Student: The target is the transposon-transfer assisting protein from Eubacteriaceae: MDLSTEEKQILNTLFKDIKGTTRNEMLCMLYAAKPANDGTVDSQAIIGSINGLILKIFHAEQPEMEAVFAQIPFQFED

The starting nanobody is: QVQLQESGGGLVQAGGSLRLSCAASEHISNIFGNGWFRQAPGKEREFVAAINWSGTKTYYADSVKGRFTISRDNAKRTQYLQMSSLKPEDTAVYYCAAGILIRGGFYLSYKRYWGQGTQVTVSS

A model of the two together, with the target as the first chain:
């Protein structure tokens, strides 16, 4: 699963402190995490990244999804 | 800085009901991903329920669907978890959470805030 930096940051924020989450529950948290589209580039970019994650998780094979979640939290250079 | 305060936990018999409340310390216009999570002894924190930014869509863990209801009152800056048909396996510390979008100079990031937790104990 190819993930952008923003997608990895979203996954860290939503899931780094949570275990035992099913695919359906992960999709629920992603749907609930979408902000209002206030017309700004920032809100539209975040909504787009969350929508991209939803599609990738919905279509992923189970081993692929499990491999991604095993990497959370993703590491970044600070 | 956002502070979340839970209340409404306690001891209840199996089959009973409780209503949890979570009040936010300040109004936040970009808050999203409001929800409830729980952590039983010796387990990791798990998802229970969430509500979207407009309050029009609610989401539940499979284990609580049909028994729990999340709601929000934006005027009071409070979210609620109505729990019904409680079972001993619902025993946990319940945490409320709010997700916010934070602009941090060069980066746009998400931050989730947690309450301190409220104990729910369901006896047989």

Tutor: All the structures and binding effects here are computational predictions, not measurements.

Student: Numbering each chain sequentially, what does the binder mutation G99V do in CDR3?

Tutor: It is predicted to strengthen binding and becomes the working design. Gly99 has no stable contact, whereas valine just reaches the target's Leu14. The binder's framework Glu46 also gains a salt bridge with target Lys19. A small hydrophobic side chain may suit this spot or steady the loop.

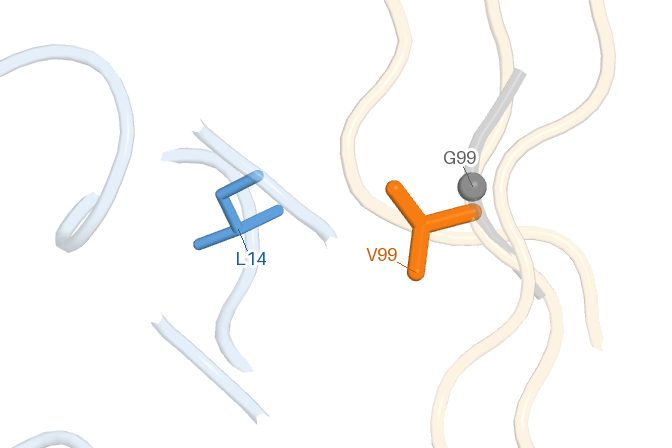
G99V beside target Leu14, with the old side chain gray, the new one orange and target residues blue. In every panel, a dashed line is a polar contact in that particular model; only those that persist from model to model count as bonds in the text.

Student: What about G33V+Y110I, in CDR1 and CDR3?

Tutor: Predicted affinity falls, so the pair is dropped. Gly33 forms a backbone-to-backbone hydrogen bond with target Ala32, which valine loses, perhaps because its branched side chain prevents a close approach. Tyr110 lies against target Ile10, Thr13 and Ile46; isoleucine keeps both hydrophobic partners and hydrogen-bonds to Thr13 through its backbone. The binder's Arg45 and Glu46 also lose their hold on target Lys19. Either mutation could be responsible.

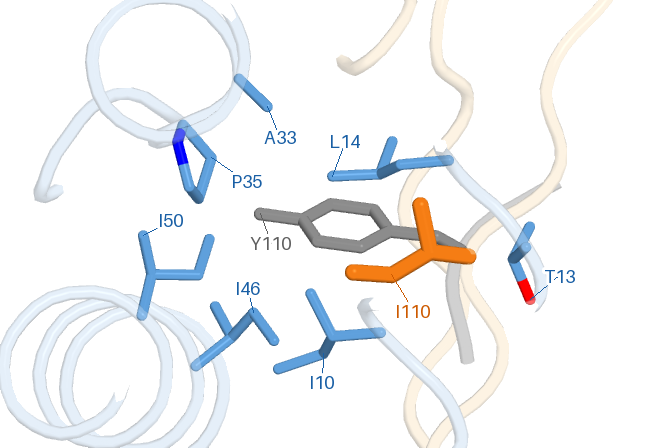
Y110I with target residues including Ile10, Thr13 and Ile46.

Student: And N52E, in CDR2?

Tutor: This is predicted to weaken binding, so Asn52 stays. Asparagine only grazes target Ala32, and glutamate grazes Tyr31 as well. The contacts explain little, though an unpaired charge beside this largely nonpolar patch may be costly.

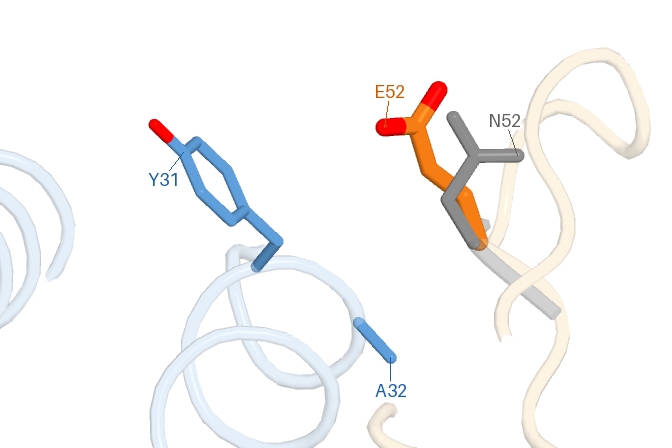
N52E near target Tyr31 and Ala32.

Student: How does F32L+K111R fare, in CDR1 and CDR3?

Tutor: Predicted affinity falls sharply, and neither is kept. Leucine rests on target Pro35 as phenylalanine does, and arginine, like lysine, only brushes target Thr13. Elsewhere, binder Arg112 gains a hydrogen bond to the Thr13 backbone, but Gly33 loses its bond to target Ala32, and Glu46 its salt bridge to target Lys19. The aromatic ring may help position CDR1, though this trial does not isolate it.

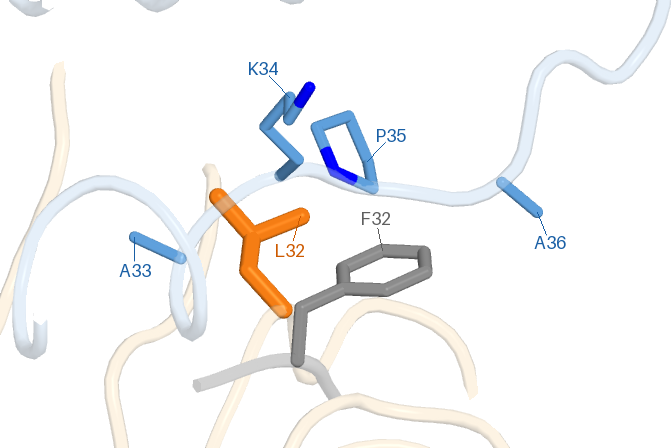
F32L beside target Ala33, Lys34, Pro35 and Ala36.

Student: What happens with I102V, in CDR3?

Tutor: Predicted binding is essentially unchanged, and Ile102 remains. Neither side chain makes a lasting target contact, which probably explains why trimming one carbon matters so little.

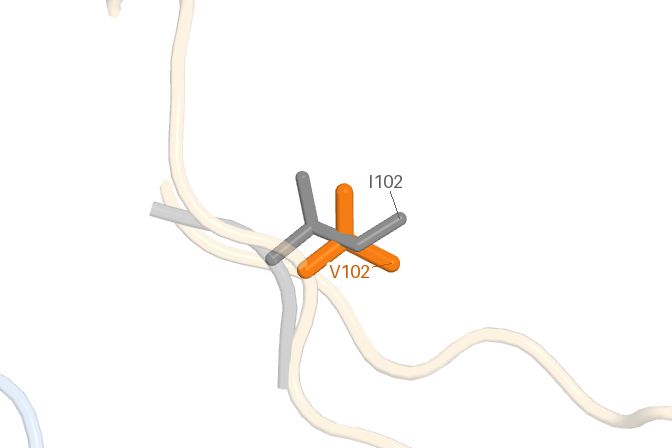
I102V, with no target residue close enough to draw.

Student: What does Y59K+Y110P do, in CDR2 and CDR3?

Tutor: It is predicted to weaken binding and is set aside. The binder docks differently. Tyr59 lies against target Cys28, Tyr31 and Ala32, whereas lysine hydrogen-bonds to target Gln44. Pro110 meets target Asp42 and Ile46, giving up Ile10 and Thr13. Losing an aromatic face or constraining the loop with proline could each prompt the shift.

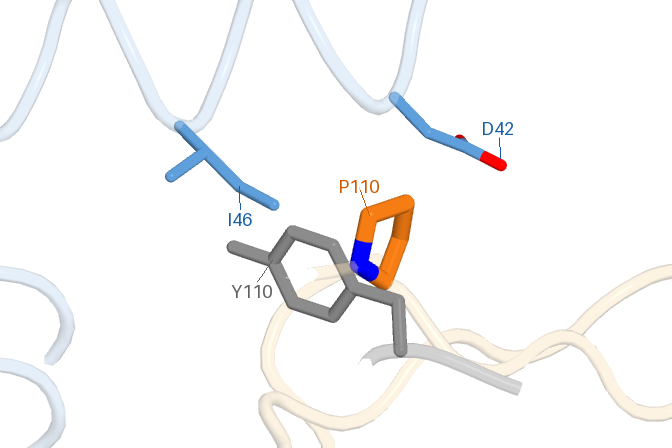
Y110P near target Asp42 and Ile46, with the working design superimposed on the variant.

Student: And I51L+Y110L, in the same two loops?

Tutor: Predicted affinity rises, and both join the working design. Position 51 only skims target Ala32 before and after. Leu110 retains tyrosine's packing against target Ile10 and Ile46, and trades packing on Thr13 for a hydrogen bond from its own backbone. An aliphatic side chain plausibly suits these helical isoleucines. However, Ile110 makes the same contacts in G33V+Y110I, so the difference may lie in side-chain shape or in the accompanying mutations.

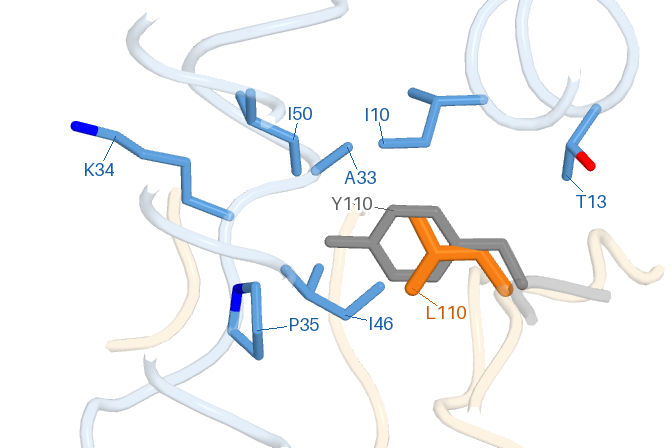
Y110L with target residues including Ile10, Thr13, Ile46 and Ile50.

Student: What about Y59R alone?

Tutor: It is predicted to weaken binding greatly, so Tyr59 stays. The variant has no reliable docking position from which to read new contacts. A flexible, charged side chain seems a poor substitute for a ring lying against target Cys28, Tyr31 and Ala32.

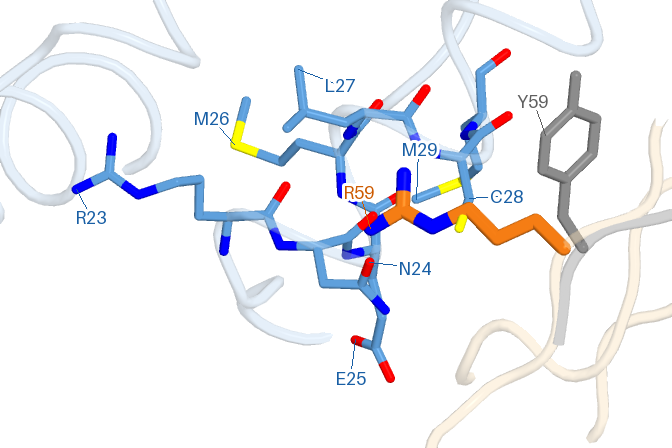
Y59R superimposed on the working design's pose, with target residues Arg23 through Met29.

Student: How about F32V+Y59L?

Tutor: Predicted affinity falls steeply, and the pair is discarded. Phe32 sits on target Pro35 and Tyr59 on the patch around target Tyr31, but with both rings gone the binder cannot be placed with confidence. Both replacements are hydrophobic, suggesting that size or shape matters at one or both sites.

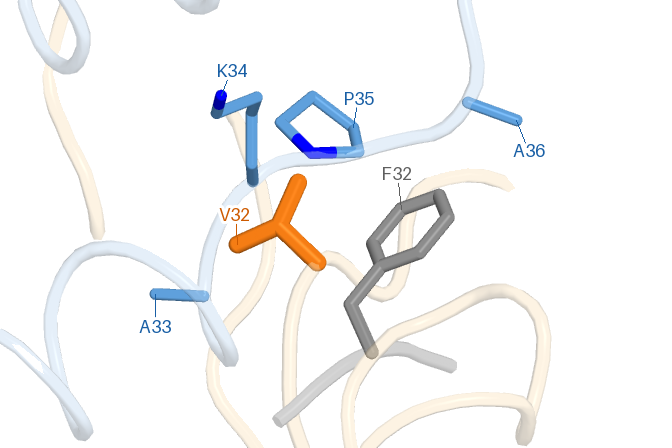
F32V with target residues Ala33 through Ala36.

Student: And Y59M?

Tutor: There is a large fall in predicted affinity, so it is not kept. Again no dependable pose emerges. Methionine is uncharged and is the only mutation, so charge alone cannot explain this position's sensitivity. Target Cys28, Tyr31 and Ala32 appear to favor tyrosine's broad, rigid ring.

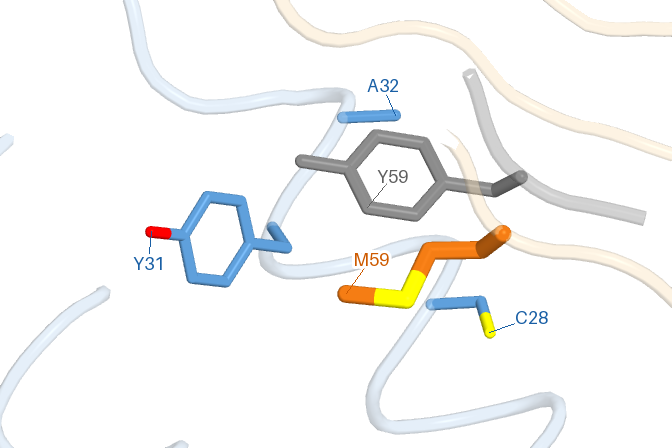
Y59M beside target Cys28, Tyr31 and Ala32.

Student: What comes of Y59H+L110K?

Tutor: The pair is predicted to weaken binding severely and is dropped. In a changed pose, His59 meets target Val41 instead of tyrosine's usual patch. Lys110 keeps target Ile46 but leaves Ile10 and Thr13, forming salt bridges with Asp38 and Asp42 and a hydrogen bond with Thr40. These polar contacts apparently cannot repay the lost packing.

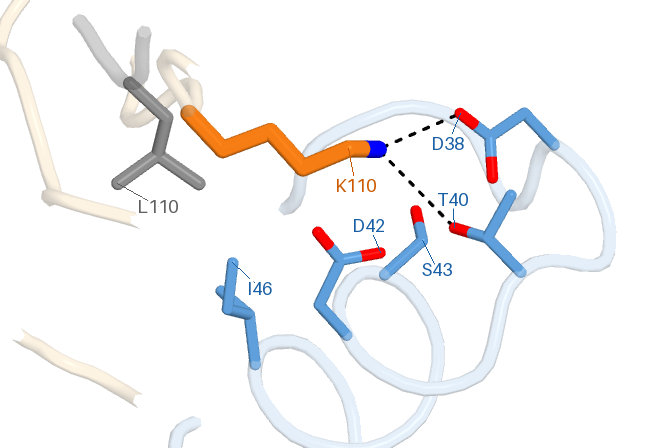
L110K near target Asp38, Thr40, Asp42 and Ile46, with the working design superimposed on the variant.

Student: What about L108I+R112Q, both in CDR3?

Tutor: Predicted affinity falls a long way, leaving the working design as it is. Leu108 rests against target Asp42 and Ile46, while Arg112 lies along target Leu14 and hydrogen-bonds to its backbone. The variant's placement is too uncertain to describe. Glutamine may lack arginine's reach, or isoleucine's branching may disturb the loop.

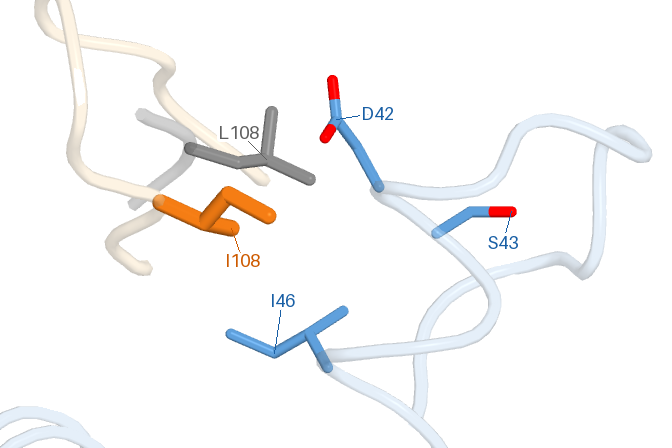
L108I with target Asp42, Ser43 and Ile46.

Student: And L51Q, back in CDR2?

Tutor: Predicted affinity holds about level, and Leu51 is retained. Both residues make only glancing contact with target Ala32, so the interface seems to ask little of this side chain.

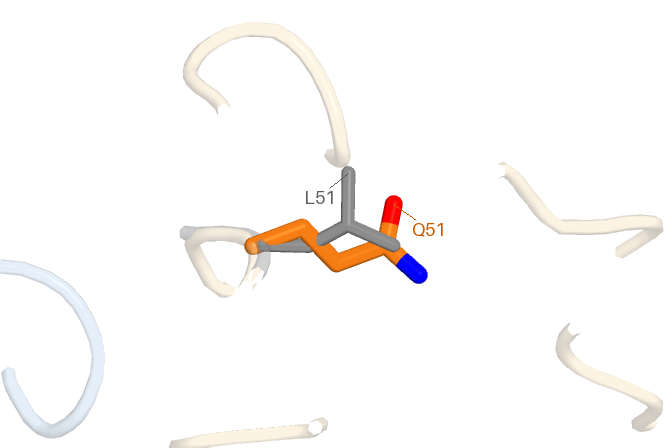
L51Q, with no target residue near enough to be shown.

Student: What does W53I do in that loop?

Tutor: It is predicted to weaken binding, so Trp53 stays. Tryptophan covers Pro35 and Ala36 in a target loop, whereas isoleucine merely brushes Ala32, Lys34 and Ala36. Aromatic rings stack well on proline, and losing that is a likely cost. Binder Asp62 also gains a backbone hydrogen bond to target Glu25, but this brings two negative charges close together.

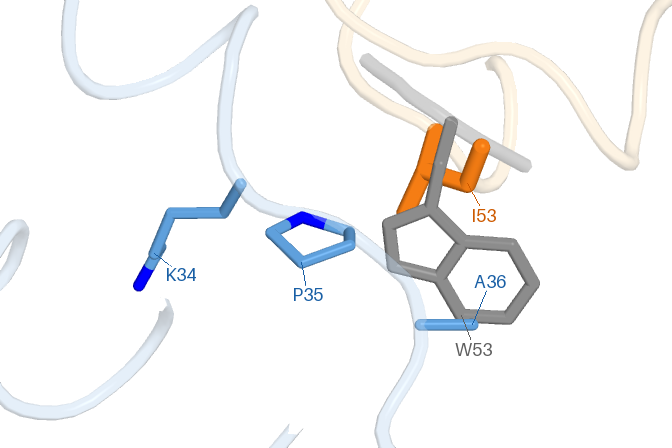
W53I beside target Lys34, Pro35 and Ala36.

Student: How does R103P+L110Q fare in CDR3?

Tutor: Predicted affinity falls, and neither is carried forward. Proline loses Arg103's packing and salt bridge with target Asp42. Glutamine gives up Leu110's packing against target Ile10 and Ile46 and only grazes Thr13. Either loss could matter, and new contacts from binder Tyr107 and Leu108 to target Gln9 do not appear to compensate.

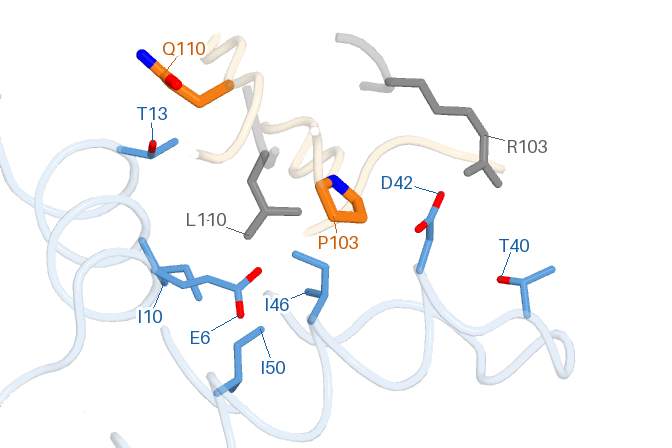
R103P+L110Q with target residues including Ile10, Thr13, Asp42 and Ile46.

Student: And G33E+R112K, in CDR1 and CDR3?

Tutor: Together they are predicted to weaken binding and are left out. Glu33 presses against target Ala32 but loses glycine's backbone hydrogen bond, as valine does. Lys112 keeps the bond to target Leu14's backbone without arginine's packing. Binder Arg45, Val99 and Tyr107 gain contacts with target Ile18, Leu14 and Gln9, respectively, seemingly too little to offset those losses.

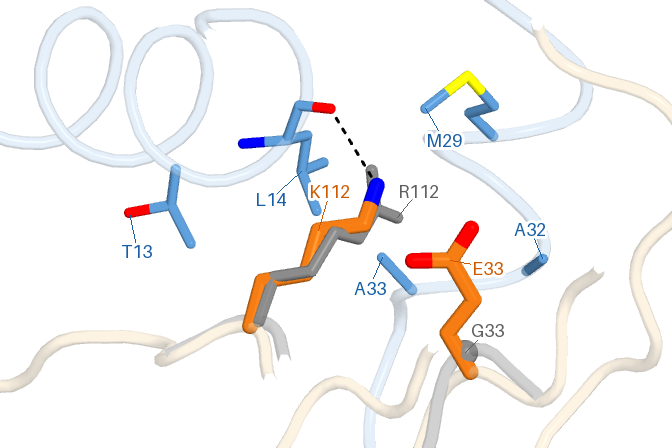
G33E+R112K with target residues including Thr13, Leu14 and Ala32.

Student: What about R103K+L108T, in CDR3?

Tutor: Predicted affinity rises, and both enter the working design. Lys103 still lies against target Asp42, but its salt bridge goes to Asp38 instead, while the backbone of binder Gly104 gains a hydrogen bond to Asp42. Thr108 gives up leucine's packing on target Asp42 and Ile46 and just reaches Gln9. The loop may now fit this acidic patch better, though neither mutation can take the credit alone.

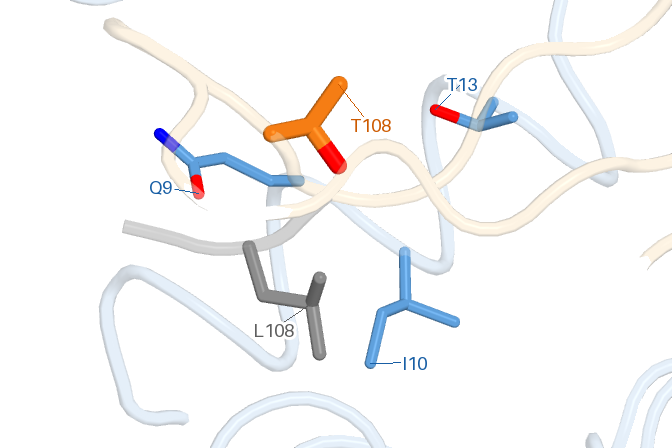
L108T near target Gln9, Ile10 and Thr13, with the earlier binder superimposed on the variant.

Student: Which design is best overall?

Tutor: The one carrying I51L+G99V+R103K+L108T+Y110L, which is predicted to bind far more strongly than the start, with a confidently modelled interface. Its sequence is: QVQLQESGGGLVQAGGSLRLSCAASEHISNIFGNGWFRQAPGKEREFVAALNWSGTKTYYADSVKGRFTISRDNAKRTQYLQMSSLKPEDTAVYYCAAVILIKGGFYTSLKRYWGQGTQVTVSS

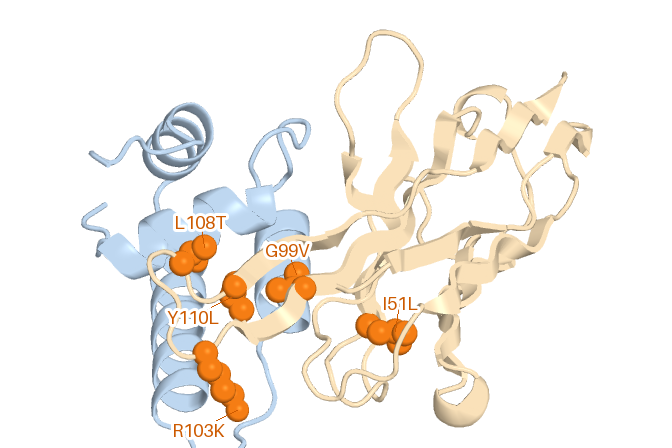
The final complex, with the target pale blue, the binder pale orange and side chains that differ from the start as orange spheres.

Student: So what does this target want from a binder?

Tutor: The predictions favor aromatic side chains along the target's stretch from Cys28 to Ala36. Single mutations support the binder's Tyr59 most strongly, then Trp53. Paired mutations suggest keeping Phe32, and Gly33 for its backbone bond to target Ala32.

In CDR3, they favor a small hydrophobic Val99, a nonpolar Leu110 against target Ile10 and Ile46, and a long Arg112 reaching target Leu14. A positive Lys103, accompanied by Thr108, suits target Asp38 and Asp42. Of these, only Val99 is tested alone.

The binder's framework also contributes contacts, though no trial mutates it: Phe37, Phe47 and Trp114 cover the area around target Ile18 and Met29, and Glu44 through Glu46 hold target Lys19. Binder positions 51 and 102 tolerate the mutations tried.

The predictions argue against replacing the aromatics at binder positions 32, 53 and 59, adding a side chain at 33, placing a negative charge at 52, or putting proline, lysine or glutamine at 110.